# Side-chain replacements in a minibinder against the SIDD carrier domain

The target is the carrier domain of the nonribosomal peptide synthetase SIDD from *Beauveria bassiana*.

Target sequence: SATSQRQRRLRALWSHVLRTPETEIGLDDSFFLLGGDSISAMKLASEARPEGIRLTVAQMFSHKTLAEMAAVMECTD

Starting binder sequence: SLSRKQIIDIVLKFVKHMKKNGKSKEEVRAQGRKNAENLVDPESPEEDQEKQLELALEILEAVLEVVYEGKSVKSLAKYAN

In silico complex, binder last:
């Protein structure tokens, strides 16, 4: 589904930025509790843009879990 | 949306990180200006988004003076209030 695709795309980005295997990133896991910080959040936002994903650091602080972030991010194809 | 103190903290860490990685003041300014919209809450009204962007850009310039030119970190206090 579109929801599952959004979550998979974001999980891949989290995995790269956090240096954490995708299998260790669940939908209810918090970016910051998995070791994310403001530097990695900025990298996530920057690396998402070339893939057509718009997500800001402000949004990450308000929507901390993978599922929450995937729900608010804007995708362009 | 991010508080003023959160914006200052994020920009400080970003600029210090880039300097530690050998980037010049001008390179960091350019990247910081490109990244400033990442500090904006797109769920806020458009006029607030413009003010958030303007604030982020002002903080970026002030932080560059602190990190690269040795200006006192106390100079950032006015942006926290």
């Amino acid at each position: 589904s579109a929801t599952s695709q959004r979550q998979r795309r974001l999980r891949a980005l989290w995995s790269h930025v956090l240096r954490t295997p995708e299998t260790e990133i669940g939908l209810d896991d918090s970016f910051f509790l998995l070791g994310g910080d403001s530097i990695s959040a900025m990298k996530l936002a920057s690396e998402a843009r070339p893939e057509g994903i718009r997500l800001t650091v402000a949004q990450m602080f308000s929507h901390k879990t993978l599922a929450e972030m995937a729900a608010v991010m804007e995708c362009t194809d | 949306s991010l508080s003023r103190k959160q914006i200052i903290d994020i920009v400080l860490k970003f600029v210090k990180h880039m300097k530690k990685n050998g980037k010049s003041k001008e390179e960091v300014r350019a990247q910081g200006r490109k990244n400033a919209e990442n500090l904006v809450d797109p769920e806020s009204p458009e006029e607030d988004q413009e003010k958030q962007l303007e604030l982020a850009l002002e903080i970026l310039e002030a932080v560059l003076e602190v990190v690269y030119e040795g200006k006192s970190v106390k100079s950032l206090a006015k942006y926290a209030n």

All structures and outcomes described here are computed from a structural model and, though plausible, have not been verified by measurement.

## 1. Pro42Gln

Pro42Gln, in a binder loop, is predicted to be deleterious relative to the starting sequence, which remains the baseline. The proline rests against target Gln59, whereas the glutamine design cannot be reliably placed on the target. Losing the ring may cost both packing and loop rigidity.

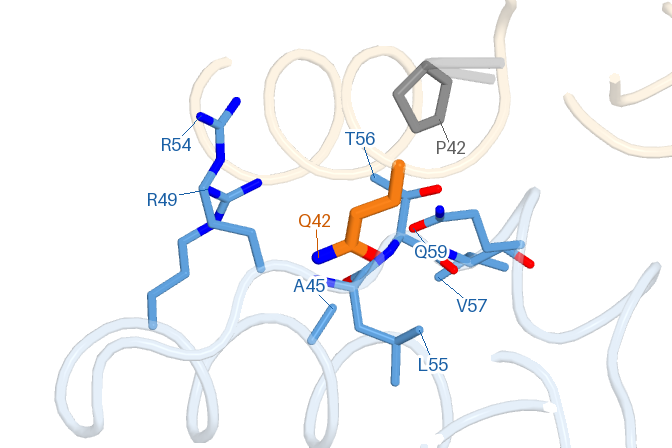
Pro42Gln overlaid on the baseline pose, with the old side chain in gray, the new in orange, and target residues including Thr56 and Gln59 in blue. These views use one predicted model apiece and draw its polar contacts as dashes; the description keeps to bonds found in a majority of the models.

## 2. Lys13Ser + Pro42Met

Lys13Ser + Pro42Met comes out behind in the prediction. In the baseline, binder Lys13 on helix 1 only grazes target Ser38 and Ile39, while Pro42 meets target Gln59. The new design has no dependable bound structure, and the effects of its two replacements cannot be separated.

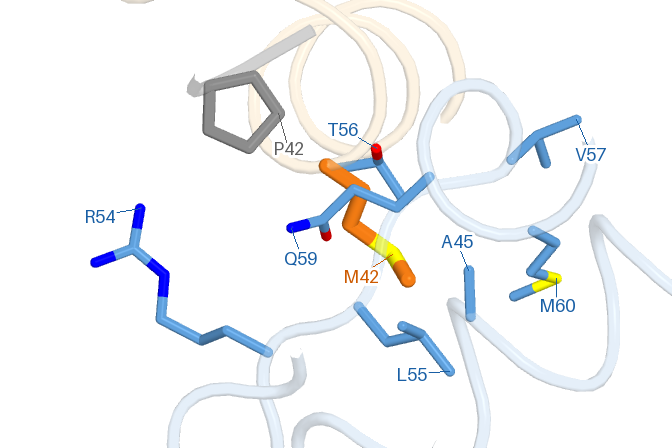
Pro42Met overlaid on the baseline pose, near target Thr56, Gln59 and Met60.

## 3. Asp41Ser

The Asp41Ser design is expected to be a weaker binder. This loop aspartate makes only marginal contact with target Ala58, yet with serine the binder's placement becomes uncertain. Direct contacts do not explain the loss.

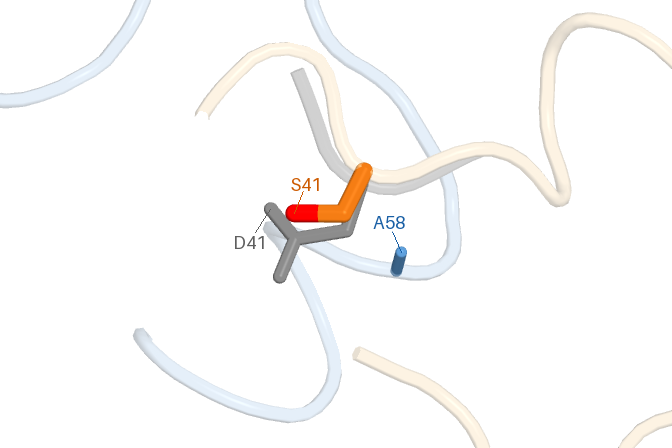
Asp41Ser beside target Ala58.

## 4. Glu37Lys

Glu37Lys, on helix 2, is a predicted loss. The glutamate lies against target Arg49 and forms a salt bridge with it. Lysine puts a positive charge beside that arginine, and repulsion may be why no convincing complex emerges.

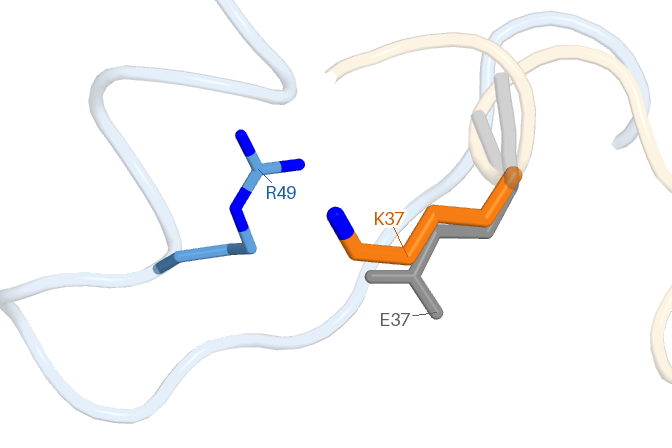
Glu37Lys beside target Arg49.

## 5. Asn38Gln

Asn38Gln, on helix 2, is a large predicted gain and becomes the baseline. Asparagine contacts target Met42 and Ala45, hydrogen-bonds to Arg49 and pairs its backbone with that of Val57. Glutamine instead lies against target Val57, with backbone hydrogen bonds to both Val57 and Ala58.

Elsewhere, binder Phe14 meets target Met42 as binder Leu39 leaves it, and binder Glu43 gains a hydrogen bond to target Gln59. The benefit may therefore reflect a broader resettling of the interface.

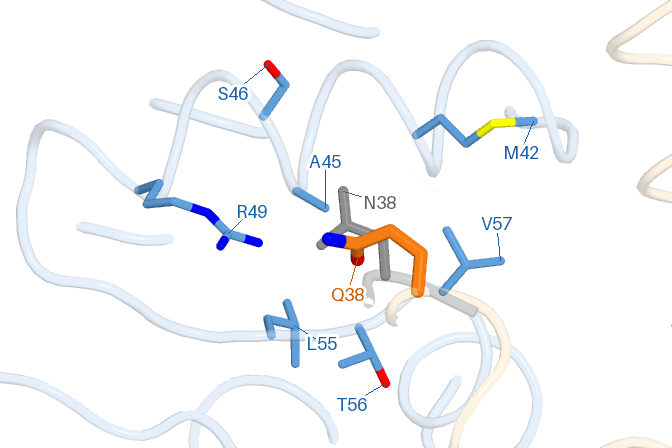
Asn38Gln among target Met42, Ala45, Arg49 and Val57.

## 6. Phe14Trp

Phe14Trp, on helix 1, is predicted to be beneficial and is carried forward. Phenylalanine reaches only target Met42, while tryptophan spans target Ile39 and Met42, and binder Gln38 now touches that methionine too. The larger ring probably covers this hydrophobic patch more completely.

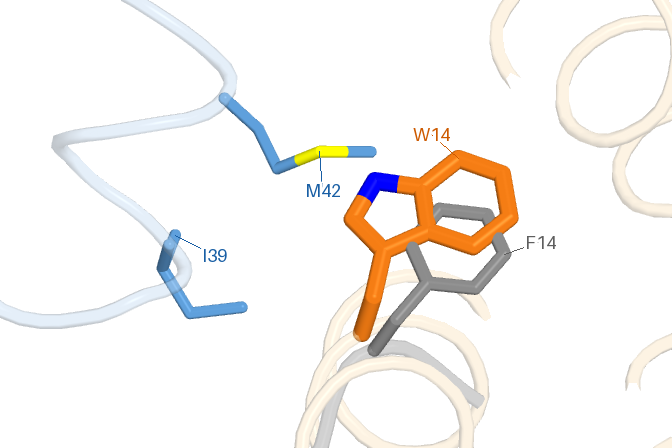
Phe14Trp with target Ile39 and Met42.

## 7. Lys13Met + Leu39Phe

Lys13Met + Leu39Phe falls far behind in the prediction. Binder Met13 turns a glancing contact into packing against target Ile39, while binder Phe39, like the leucine, only brushes target Ala58. Binder Gln38 adds a hydrogen bond to the backbone of target Val57, but Pro42 loses target Thr56. The bulky ring might disturb the adjoining loop, although neither replacement is tested alone.

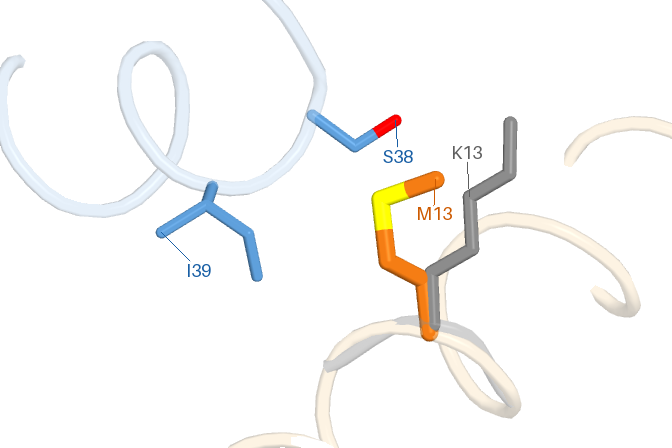
Lys13Met with target Ser38 and Ile39.

## 8. Gln38Asn

The reversion Gln38Asn is predicted to be deleterious, so glutamine stays. Asparagine keeps the contacts with target Met42 and Ala45 and adds hydrogen bonds to Ser46 and Arg49. It gives up packing against target Val57 and the backbone bond to Ala58, apparently a poor exchange in this background.

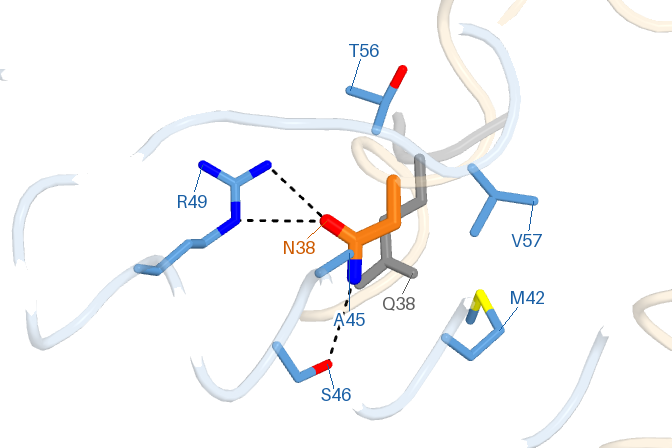
Gln38Asn among target Met42, Ser46, Arg49 and Val57.

## 9. Leu39Ile

Leu39Ile, on binder helix 2, is predicted to be neutral and is not adopted. Both isomers only skim target Ala58, consistent with a conservative change in a side chain that has little contact here.

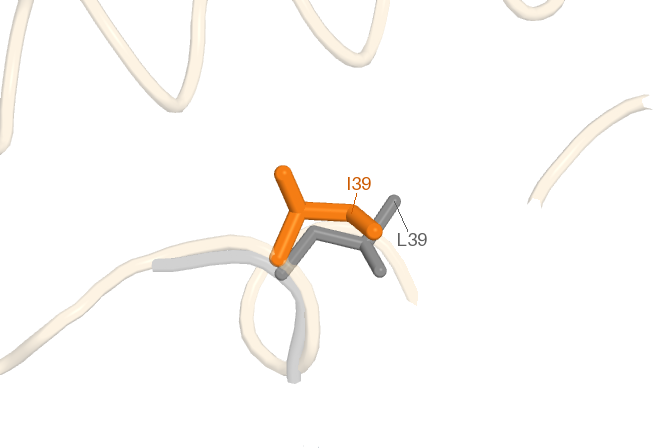
Leu39Ile, with no target residue close enough to be drawn.

## 10. Leu2Tyr

With Leu2Tyr, the design is expected to be a much weaker binder. Leucine, in the N-terminal loop, sits against target Ala58 and Phe61, whereas tyrosine leaves the complex poorly defined. A large ring with a polar tip may fit this nonpolar patch badly.

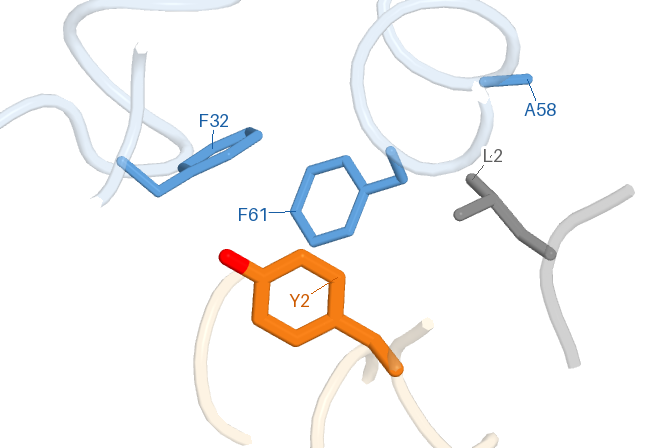
Leu2Tyr overlaid on the baseline pose, with target Phe32, Ala58 and Phe61.

## 11. Asn35Thr

Asn35Thr, on helix 2, comes out ahead in the prediction and joins the baseline. Asparagine scarcely reaches target Met42 and Arg49, but threonine settles against Met42, plausibly through its methyl group. Binder Gln38 loses its contact with that methionine, and binder Leu39 gains one with target Val57.

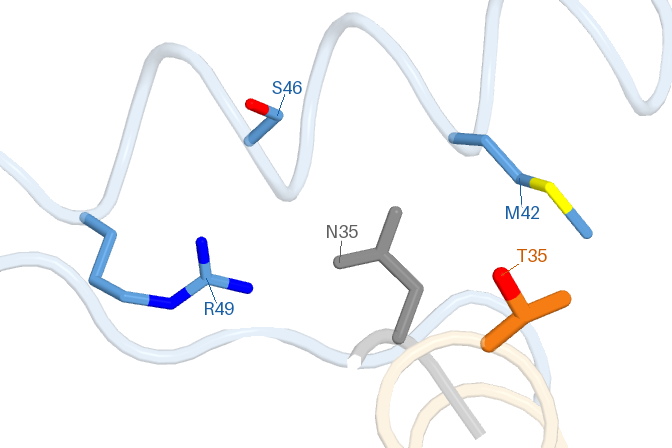
Asn35Thr with target Met42, Ser46 and Arg49.

## 12. Gln38Asn + Val63Ala

Gln38Asn + Val63Ala is a predicted gain, and both replacements are kept. Binder Asn38 gives up packing against target Val57 and the backbone bond to Ala58, gaining contacts with Met42 and Ala45 and hydrogen bonds to Ser46 and Arg49. Binder Trp14 now reaches target Lys43, and binder Leu39 shifts from target Val57 to Met42.

Binder position 63, on helix 3, has no persistent target contact with either side chain. Since Gln38Asn alone is unfavorable in design 8, the difference may come from Ala63, from the nearby Thr35 now present, or from both.

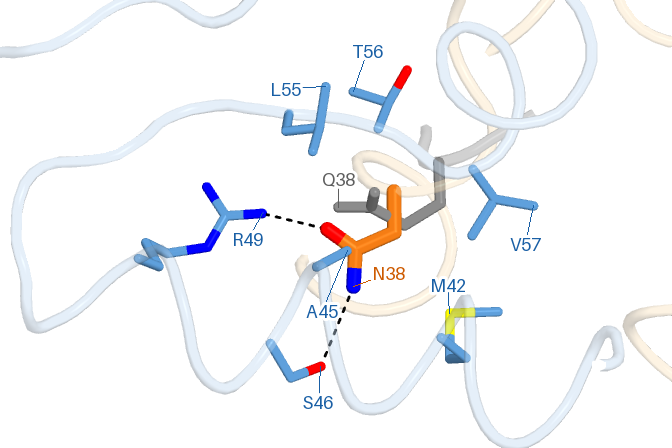
Gln38Asn with target Met42, Ala45, Ser46, Arg49 and Val57.

## 13. Pro42His

Pro42His is predicted to be strongly deleterious. The baseline proline lies against target Thr56 and Gln59, and the histidine design finds no reliable binding arrangement. A polar aromatic ring may be hard to accommodate where the loop meets the target.

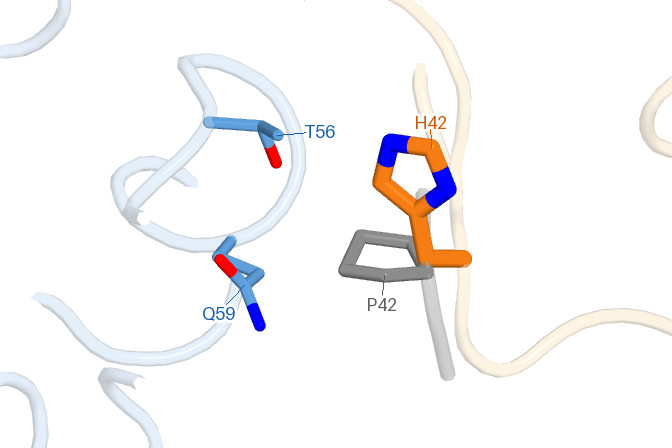
Pro42His with target Thr56 and Gln59.

## 14. Ala30Ser

Ala30Ser comes out level in the prediction, leaving the baseline unchanged. Neither residue at this helix 2 position has lasting contact with the target, which probably explains why the added hydroxyl matters little.

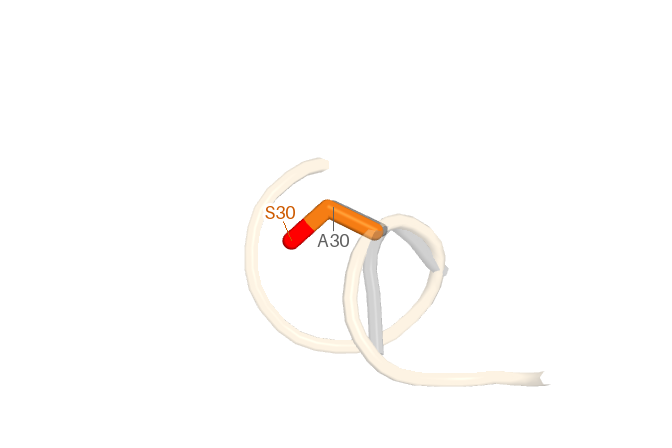
Ala30Ser, with no target residue near enough to show.

## 15. Asn38Trp

Asn38Trp brings a large predicted loss. Tryptophan covers target Met42, Ala45 and Ser46 but forfeits the hydrogen bonds to Ser46 and Arg49. Binder Trp14 loses target Lys43, and binder Leu39 moves from target Met42 to Val57, suggesting that the indole crowds its neighbors. Backbone bonds form to target Val57 and Ala58, as with glutamine, so that pairing alone does not ensure a gain.

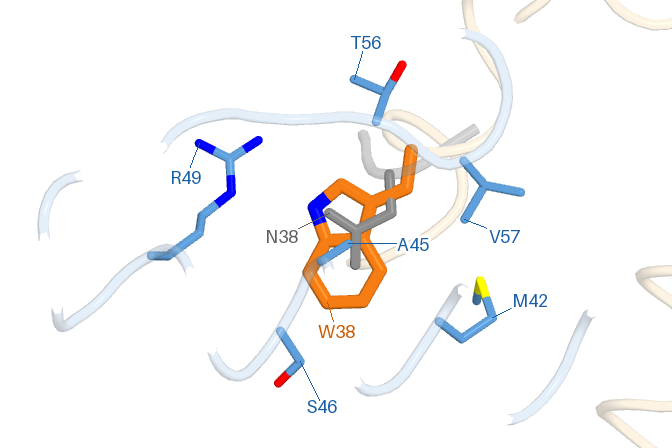
Asn38Trp among target Met42, Ala45, Ser46 and Arg49.

## 16. Leu2Ser

Leu2Ser is expected to give a far weaker binder. Serine retains none of leucine's packing against target Ala58 and Phe61, and binder Glu43 loses its hydrogen bond to target Gln59. New contacts from binder Gln6 to target Phe61 and binder Ile10 to target Met42 do not compensate. Together with the tyrosine result, this suggests that position 2 needs a medium-sized nonpolar side chain.

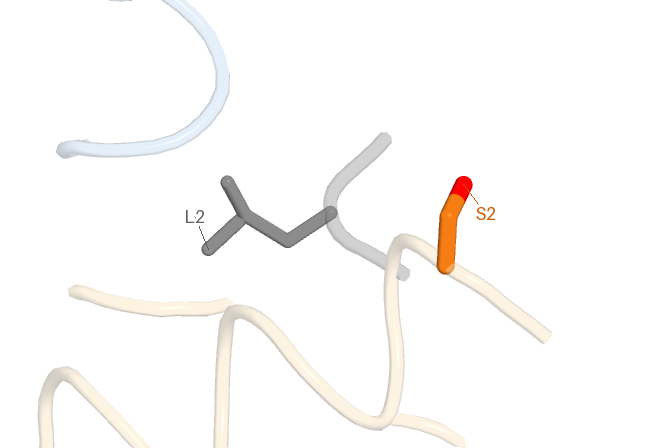
Leu2Ser with the earlier binder overlaid on the new pose and no target residue close enough to be drawn.

## 17. His17Ile + Leu39Ala

His17Ile + Leu39Ala comes out far behind in the prediction. In the baseline, His17 on binder helix 1 contacts target Ile39 and Lys43, and binder Leu39 contacts target Met42. With both replaced, no trustworthy complex is obtained. Lost packing along this target helix is a plausible cause, but either replacement could be responsible.

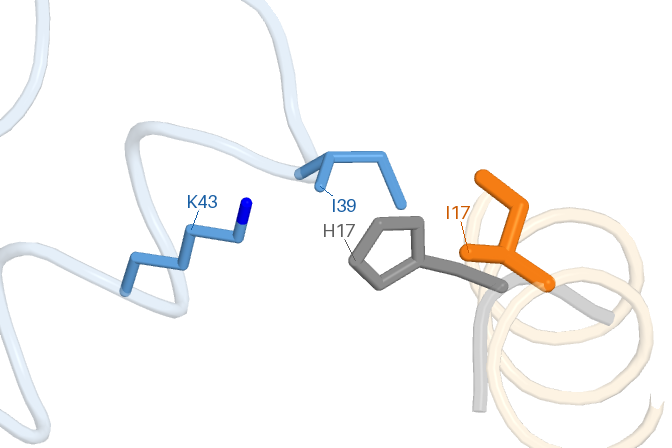
His17Ile overlaid on the baseline pose, with target Ile39 and Lys43.

## 18. Pro42Leu

Pro42Leu is predicted to be neutral, and proline is retained. Leucine preserves the contacts with target Thr56 and Gln59 and extends to Arg54. Binder Ile10 and Lys34 meet target Met42 and Arg49, respectively, and binder Glu37 gains a backbone hydrogen bond to target Arg54. These additions bring no net benefit, but the proline ring appears replaceable by a suitably shaped aliphatic group.

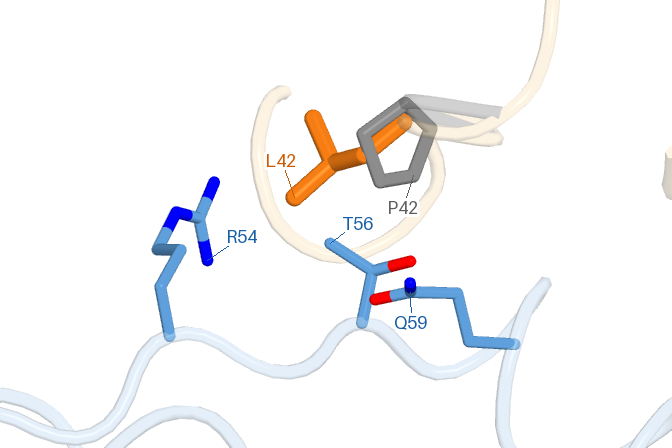
Pro42Leu with target Arg54, Thr56 and Gln59.

## 19. Glu43Asn

Glu43Asn is a predicted loss and is not kept. The loop glutamate hydrogen-bonds to target Gln59 and His63, whereas asparagine only grazes Gln59. The shorter, uncharged side chain probably cannot bridge the same distance.

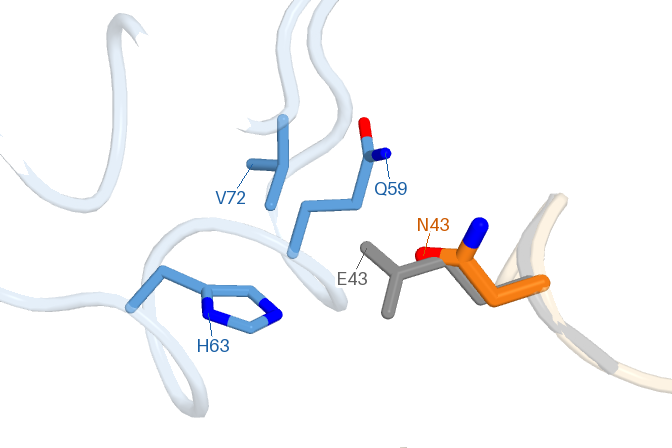
Glu43Asn with target Gln59, His63 and Val72.

## The best design and what the target favors

Design 12 is the best overall and comes out far ahead of the start in the prediction, with a confidently modelled interface. Its net changes are Phe14Trp + Asn35Thr + Val63Ala, position 38 having returned to asparagine.

Final binder sequence: SLSRKQIIDIVLKWVKHMKKNGKSKEEVRAQGRKTAENLVDPESPEEDQEKQLELALEILEAALEVVYEGKSVKSLAKYAN

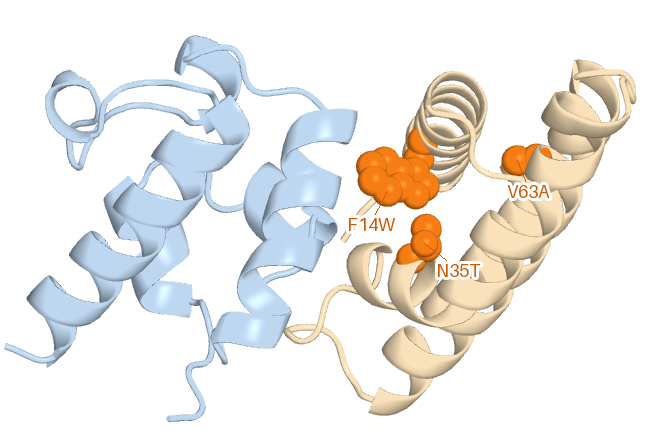
The final complex, with the target in pale blue, the binder in pale orange and side chains that differ from the start as orange spheres.

The predictions favor covering the target helix that bears Ile39, Met42 and Lys43. On the binder, a large aromatic at position 14 and threonine at 35 each help, supported by His17 and Leu39. Target Ala58 and Phe61 favor leucine at binder position 2, while binder Ile10 contacts target Ser38 and Phe61.

At binder position 38, an amide is favored. Glutamine leads in the earlier backgrounds, while asparagine, alongside Thr35 and Ala63, hydrogen-bonds to target Ser46, Arg49 and the Val57 backbone. In the following binder loop, Val40 makes a backbone hydrogen bond to target Thr56, position 42 suits proline or leucine, and Glu43 supplies a long acidic side chain for target Gln59 and His63.

The predictions disfavor tyrosine or serine at binder position 2, lysine at 37 near target Arg49, tryptophan at 38, serine at 41, glutamine or histidine at 42, and asparagine at 43.